Engineer: The target is UPF0159 protein Ta1429 from Thermoplasma acidophilum: EKVRLIKYSNEREEMQKVLALLMYPFAEDASGIISRIKAMELSEASAILERIRDLRKNRRMKVGRPFEAVNYVFEVTTNYGAFRDLQRHRFLSIVRKPLTVSYGFDVPPIIAKMPDLSEEYAEAMKDAERVYRIIKERYGAWIAQYAVPFAYRYPVVFTTNLAEATYFIELRSTPQAHFDLRDIAIRMYNEIKSVHPSLAGIIKFV

The starting nanobody, numbered sequentially, is: QVQLVESGGALVQPGGSLRLSCAASGFTFSSYTMRWYRQAPGKEREWVAGISGDGGLTGYEDSVEGRFTISRDDARNTVYLQMNSLKPEDTAVYYCTKDYYKGEIIWSSDYWGQGTQVTVSS

Co-folded model of the target and the binder:
């Protein structure tokens, strides 16, 4: 799967947390807020979030710090070029596995149009895979990764929050964005929506 | 052990309707977010709809919103997907899935059953 949402928290609990943080500046004490929010119907909580969504007039208006409290862990499997572009968006933390030959490789479009060159490219990838397996057996996976061509795909795990995810998704889902990142952004949006349909509403400009 | 059994898939004409069912066993059904996914031939599996355990919060992929309705019957441990105004593009194997708690964190499941085939064609 190109984009997987690995870990998230219960949406009701996340909505309560966000609402508590939104209301705190206007309250006399925190315990009163917590009691009110715990008593709140889901429909009321969703309506408040929808009003906050409506106040955002364009994608340059950020969603605010309370949404930083909602956290996600994603796994994205992609080629090195897309990974480098993903790194430019300051996610909270990034952990990657050693490069490997197990996830297949991408063929650049200009090479794919040339049958003889495509065949040579595939043979070069097969040769690199053979060398990788030899090095892995003798020296282990960390050293063997230096034999993996950058065209190979590999999984990257990262954490982010809903505020940062909203910024990334709204920036990279536009038609002007590079195809690889646009595809990742739309898939991340759908994954969040699949588990947090109310909170995903804050992601307005998709 | 956890079991998820999908049923209700059939051949249907464009514009028709189907109701899919997913019978769940081996866990406390009412606590879990349940999701429907689909996979067309030669394509990646894609999310279709989700429903929370608590509070009945639902979400839909854009192309099915307004046409599909997810629901659950906690007494029968069953999740439903009502599919209306079906299009040839909806042709796929449909899967249900659940996530699980480990500690305080919800982990996405990688369990996938056999699914149920939906075919929309003239």
């Amino acid at each position: 799967e190109k984009v997987r949402l690995i870990k998230y928290s219960n949406e009701r609990e996340e909505m309560q947390k966000v609402l508590a943080l939104l209301m705190y500046p206007f309250a006399e004490d925190a315990s009163g807020i917590i009691s009110r929010i715990k008593a709140m119907e889901l429909s009321e909580a969703s309506a408040i979030l929808e009003r906050i969504r409506d106040l955002r007039k364009n994608r340059r208006m950020k969603v605010g710090r309370p949404f930083e409290a909602v956290n996600y862990v994603f796994e994205v499997t992609t080629n090195y070029g897309a990974f480098r572009d993903l790194q430019r968006h300051r996610f909270l933390s990034i952990v990657r596995k050693p490069l490997t030959v197990s996830y297949g490789f991408d063929v650049p479009p200009i090479i794919a149009k040339m049958p003889d060159l495509s065949e040579e490219y595939a043979e070069a990838m097969k040769d690199a895979e053979r060398v990788y397996r030899i090095i892995k057996e003798r020296y282990g996976a960390w050293i063997a990764q230096y034999a993996v061509p950058f065209a190979y795909r590999y999984p990257v795990v990262f954490t982010t929050n809903l505020a940062e995810a909203t910024y990334f998704i709204e920036l990279r889902s536009t038609p002007q964005a590079h195809f690889d990142l646009r595809d990742i952004a739309i898939r991340m949006y759908n994954e969040i929506k699949s588990v947090h349909p109310s909170l995903a509403g804050i992601i307005k400009f998709v | 052990q956890v079991q998820l059994v999908e049923s209700g898939g059939a051949l249907v004409q464009p514009g028709g309707s189907l109701r899919l069912s997913c019978a769940a066993s081996g866990f406390t059904f009412s606590s879990y977010t349940m999701r429907w996914y689909r996979q067309a031939p030669g394509k990646e599996r894609e999310w279709v709809a989700g429903i929370s355990g608590d509070g009945g919060l639902t979400g839909y992929e854009d192309s099915v919103e307004g046409r599909f309705t997810i629901s659950r019957d906690d007494a029968r441990n069953t999740v439903y997907l009502q599919m209306n105004s079906l299009k040839p593009e909806d042709t796929a194997v449909y899967y249900c899935t659940k996530d699980y708690y480990k500690g305080e964190i919800i982990w996405s499941s990688d369990y996938w059953g056999q699914g149920t085939q939906v075919t929309v064609s003239s």

Analyst: Every structure and binding outcome here is a prediction, not a measurement.

Engineer: What does G55V do in the binder's CDR2?

Analyst: Gly55 has no steady target contact. The ranking is about level, so the start remains the incumbent. Val55 rests against target Leu42, but that hydrophobic contact apparently adds little.

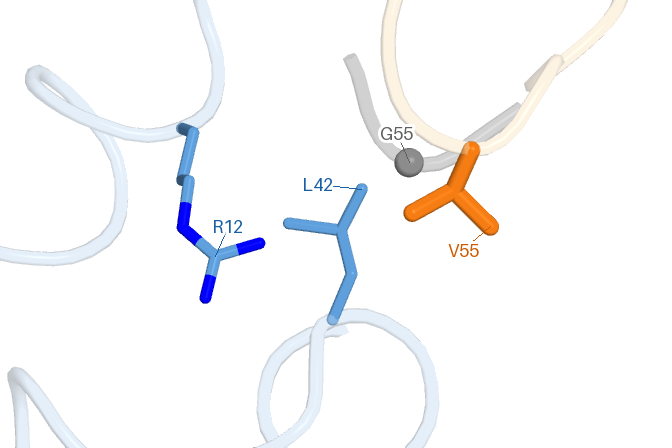
G55V beside target Arg12 and Leu42, with the old residue gray, the new one orange and target residues blue. Throughout, dashed lines are the polar contacts of just the one model drawn; the text goes by what most predictions agree on, which may be fewer bonds.

Engineer: And I105N, in CDR3?

Analyst: Ile105 lies against target Lys7. The variant ranks worse and is dropped. Its pose is uncertain, so contacts cannot explain the loss.

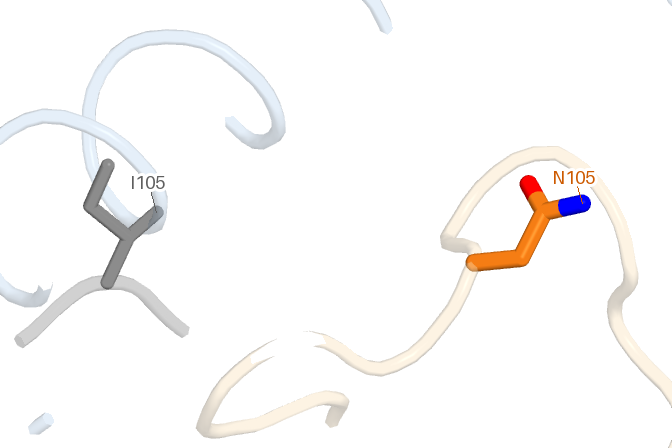
I105N, with the old binder laid onto the new pose.

Engineer: What about I105E?

Analyst: This replaces the same isoleucine beside target Lys7. It brings a large predicted gain and becomes the incumbent. Glu105 keeps that contact and hydrogen-bonds to target Ser9, while binder Arg45 gains a salt bridge with target Glu1. Since neutral asparagine loses ground, negative charge near the lysine probably matters more than polarity alone.

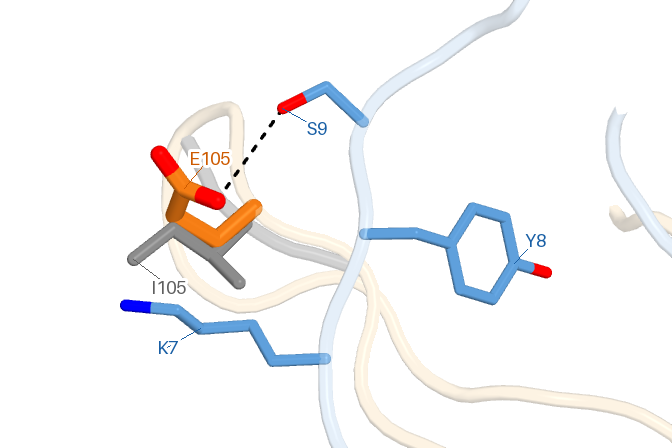
I105E beside target Lys7, Tyr8 and Ser9.

Engineer: How do G55A and D99W fare together?

Analyst: Gly55 has no regular partner, while Asp99 in CDR3 touches and hydrogen-bonds to target Tyr8. The pair ranks far worse and is discarded. No reliable pose emerges. Replacing a small hydrogen-bond acceptor with a bulky ring may be responsible, but neither change is isolated.

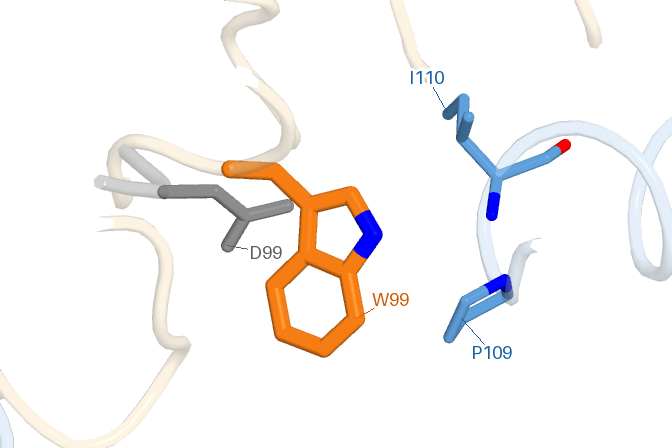
D99W near target Pro109 and Ile110, with the old binder laid onto the new pose.

Engineer: What happens with L57M, in CDR2?

Analyst: Leu57 contacts target Glu11 and Leu42. Predicted binding hardly moves, and the incumbent stays. Met57 touches target Leu42 and Ser198, so one hydrophobic side chain seems able to stand in for the other.

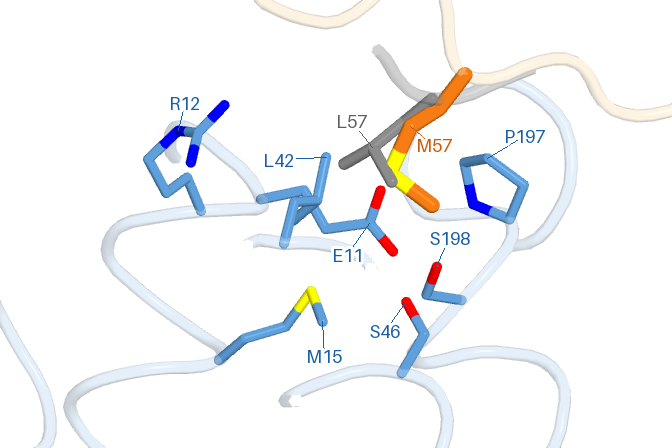
L57M among target residues including Glu11, Leu42 and Ser198.

Engineer: And G55R with D110Q?

Analyst: Gly55 still lacks a partner, and the incumbent's Asp110, in CDR3, forms a salt bridge with target Arg4. This step is a large predicted loss, so neither change is kept. The binder cannot be placed with confidence. Both changes make it more positive, which may suit the target's nearby arginines poorly.

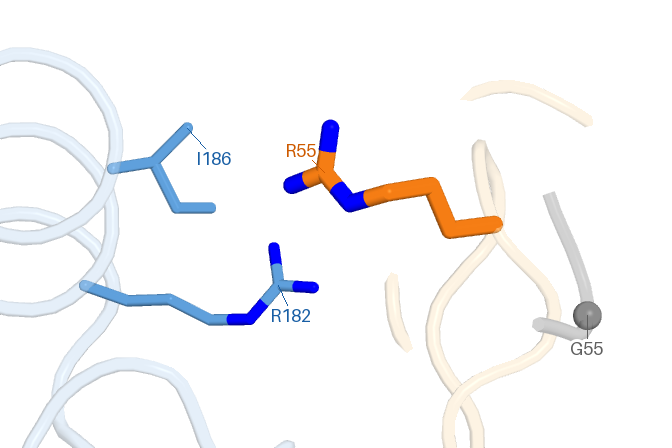
G55R near target Arg182 and Ile186, with the old binder laid onto the new pose.

Engineer: What about G55S with S108T?

Analyst: Gly55 makes no lasting contact. Ser108, in CDR3, hydrogen-bonds to the backbone of target Leu5, touches target Ile6 and pairs with it backbone to backbone. The variant outperforms the incumbent in silico and replaces it.

Ser55 only grazes target Leu42. Thr108 keeps those bonds, adds one to the Ile6 backbone, and nestles against target Leu5 and Tyr8, although salt bridges to target Arg4 and Arg12 disappear elsewhere. Threonine's branched side chain favors an extended backbone and may steady the strand pairing, but either change could contribute.

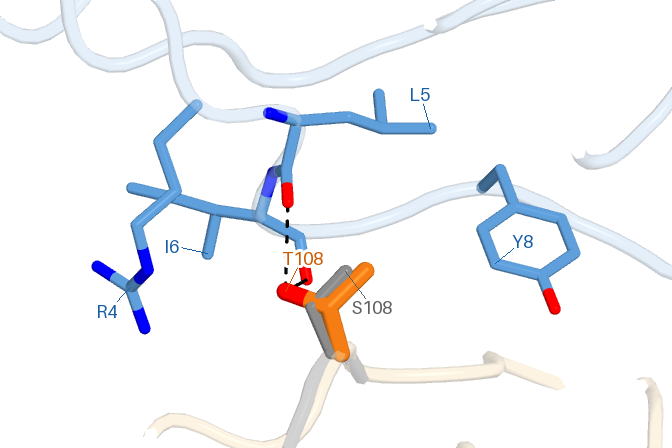
S108T beside target Arg4, Leu5, Ile6 and Tyr8.

Engineer: How does CDR2 respond to L57Q with G59M?

Analyst: Leu57 leans on target Leu42, and Gly59 just brushes target Pro197. The result is roughly a tie, leaving the incumbent in place. Both new side chains reach Pro197, and Met59 also meets target Ser194. Losses elsewhere, including binder Glu105's bond to target Ser9, may offset that packing.

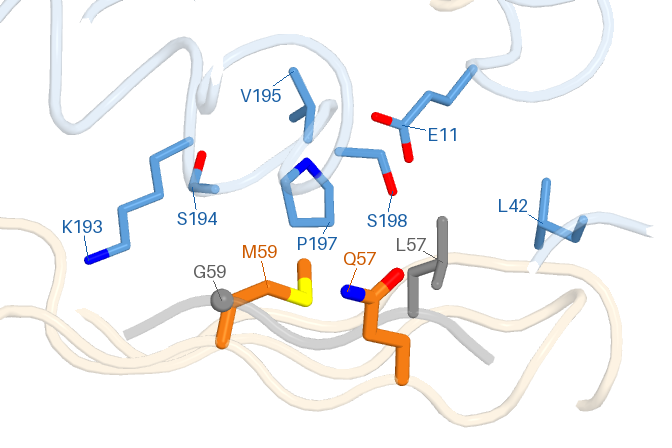
L57Q and G59M among target residues including Leu42, Ser194 and Pro197.

Engineer: And T58Y with E105D?

Analyst: Thr58, in CDR2, scarcely reaches target Pro197, while Glu105 contacts target Lys7 and Ser9. The variant ranks about the same and is not adopted. Tyr58 stays marginal, and Asp105 forms a salt bridge with Lys7. This suggests either acid can serve at position 105.

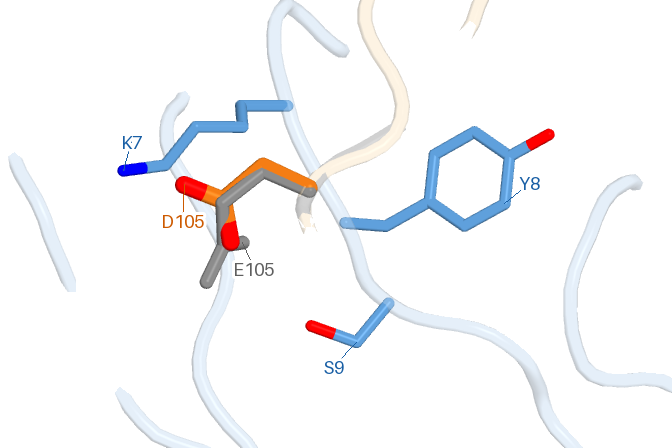
E105D beside target Lys7, Tyr8 and Ser9.

Engineer: What does D99Y do alone?

Analyst: Asp99 sits against target Tyr8 and hydrogen-bonds to it. The change is predicted to weaken binding greatly, so aspartate stays. There is no trustworthy pose to inspect, but the site plausibly needs a small polar acceptor and has little room for a ring.

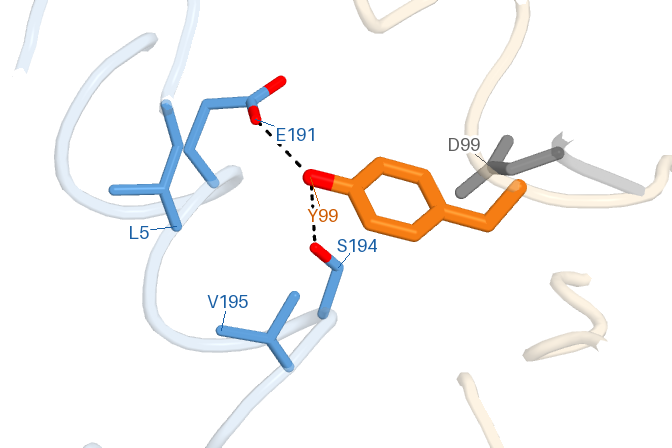
D99Y near target Leu5, Glu191, Ser194 and Val195, with the old binder laid onto the new pose.

Engineer: How about G59S with E104N?

Analyst: Gly59 skims target Pro197, and Glu104, in CDR3, has no consistent contact. This step ranks better, and both changes carry forward. Ser59 touches target Lys193 and hydrogen-bonds to its backbone, while Asn104 hardly reaches target Ser9. Binder Glu105 trades its Ser9 bond for a salt bridge with target Lys7. The new hydroxyl may help anchor CDR2 to the target helix, though its effect cannot be separated from removing the charge at 104.

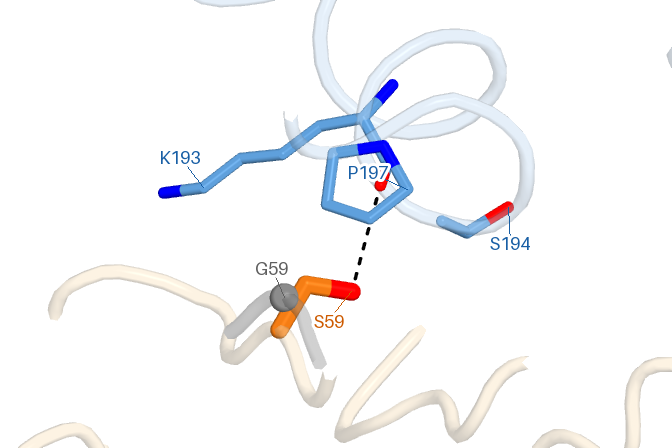
G59S beside target Lys193, Ser194 and Pro197.

Engineer: What comes of T33Y with I106M?

Analyst: Thr33, in CDR1, lightly contacts target Tyr8 and Ser194. Ile106, in CDR3, lies along target Tyr8, Ser9 and Asn10, sharing a backbone hydrogen bond with Tyr8. The pair underperforms in silico and is set aside.

Tyr33 gains a bond to the backbone of target Val195. Met106 holds on to Tyr8 but loses Ser9 and Asn10, and binder Asp54 loses its bond to Asn10. A looser fit on that target loop may outweigh the new bond, though either change could be at fault.

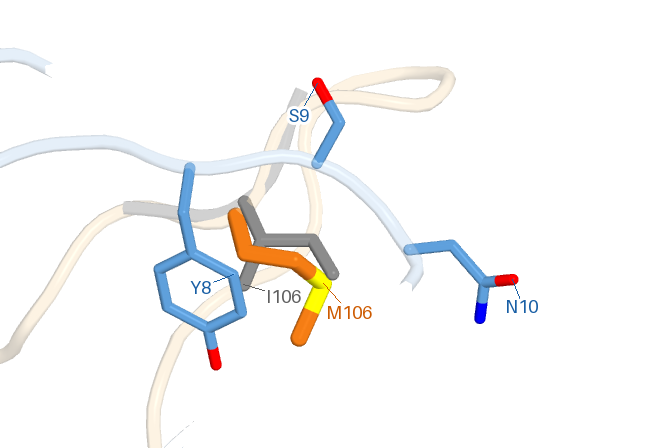
I106M beside target Tyr8, Ser9 and Asn10.

Engineer: And D99V with W107I?

Analyst: Asp99 bonds to target Tyr8, and Trp107, also in CDR3, covers target Ile6 and Lys7. The predicted loss is large, and the incumbent stands. The pose is too uncertain to read. Valine is small, so losing aspartate's polar group may matter apart from bulk, but removing the tryptophan clouds that inference.

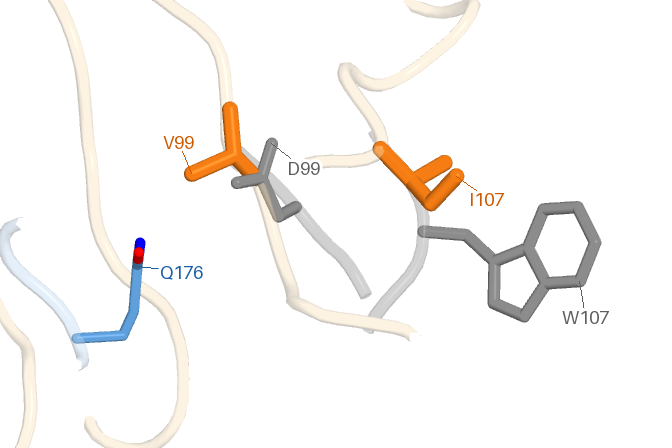
D99V and W107I with target Gln176, the old binder laid onto the new pose.

Engineer: What about T108M?

Analyst: Thr108 hydrogen-bonds to the backbone of target Leu5 and Ile6 and touches both, along with target Tyr8. Methionine ranks worse and is not kept. It preserves the backbone pairing and the packing against Leu5 and Ile6, but loses the side-chain hydrogen bonds and the Tyr8 contact. The hydroxyl shared by serine and threonine probably matters here.

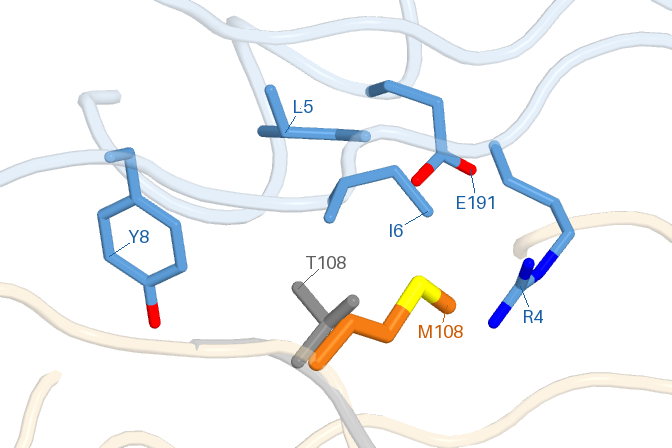
T108M among target residues including Leu5, Ile6 and Tyr8.

Engineer: Which design ranks best overall?

Analyst: The one carrying G55S, G59S, E104N, I105E and S108T, which ranks far better than the start and has a confidently predicted interface: QVQLVESGGALVQPGGSLRLSCAASGFTFSSYTMRWYRQAPGKEREWVAGISGDSGLTSYEDSVEGRFTISRDDARNTVYLQMNSLKPEDTAVYYCTKDYYKGNEIWTSDYWGQGTQVTVSS

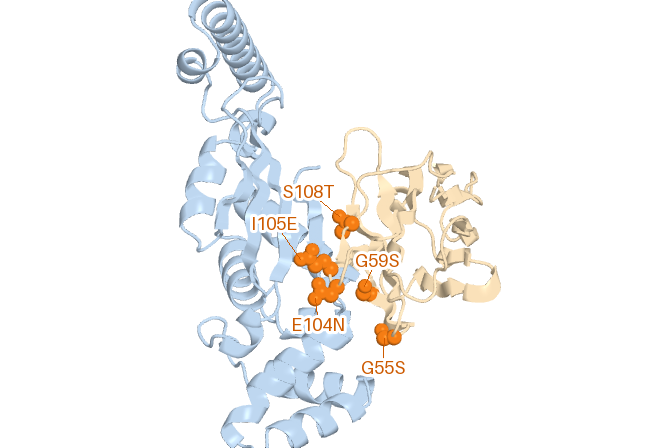
The final complex, with the target pale blue, the binder pale orange and side chains that differ from the start as orange spheres.

Engineer: What does this target want from a binder?

Analyst: The predictions favor a CDR3 that pairs with the target strand from Leu5 to Tyr8. They prefer an acid at binder position 105 beside target Lys7, aspartate at 99 facing target Tyr8, and a small hydroxyl side chain at 108 to bond with the strand's backbone. Binder Ile106 and Trp107 supply hydrophobic packing, though neither is varied alone.

On the modelled target helix, binder Arg35 and Tyr37 meet target Glu191, while binder Trp47, Ser59 and Asp62 gather around target Lys193, offering an aromatic face, a hydroxyl and a negative charge. Binder positions 57 and 58 look tolerant, as does 55 for serine or valine, but extra packing in CDR2 does not by itself improve the ranking.

The predictions disfavor tyrosine at binder position 99, asparagine at 105 and methionine at 108. Paired changes also cast doubt on other hydrophobic residues at 99 and on making 55 and 110 more positive together.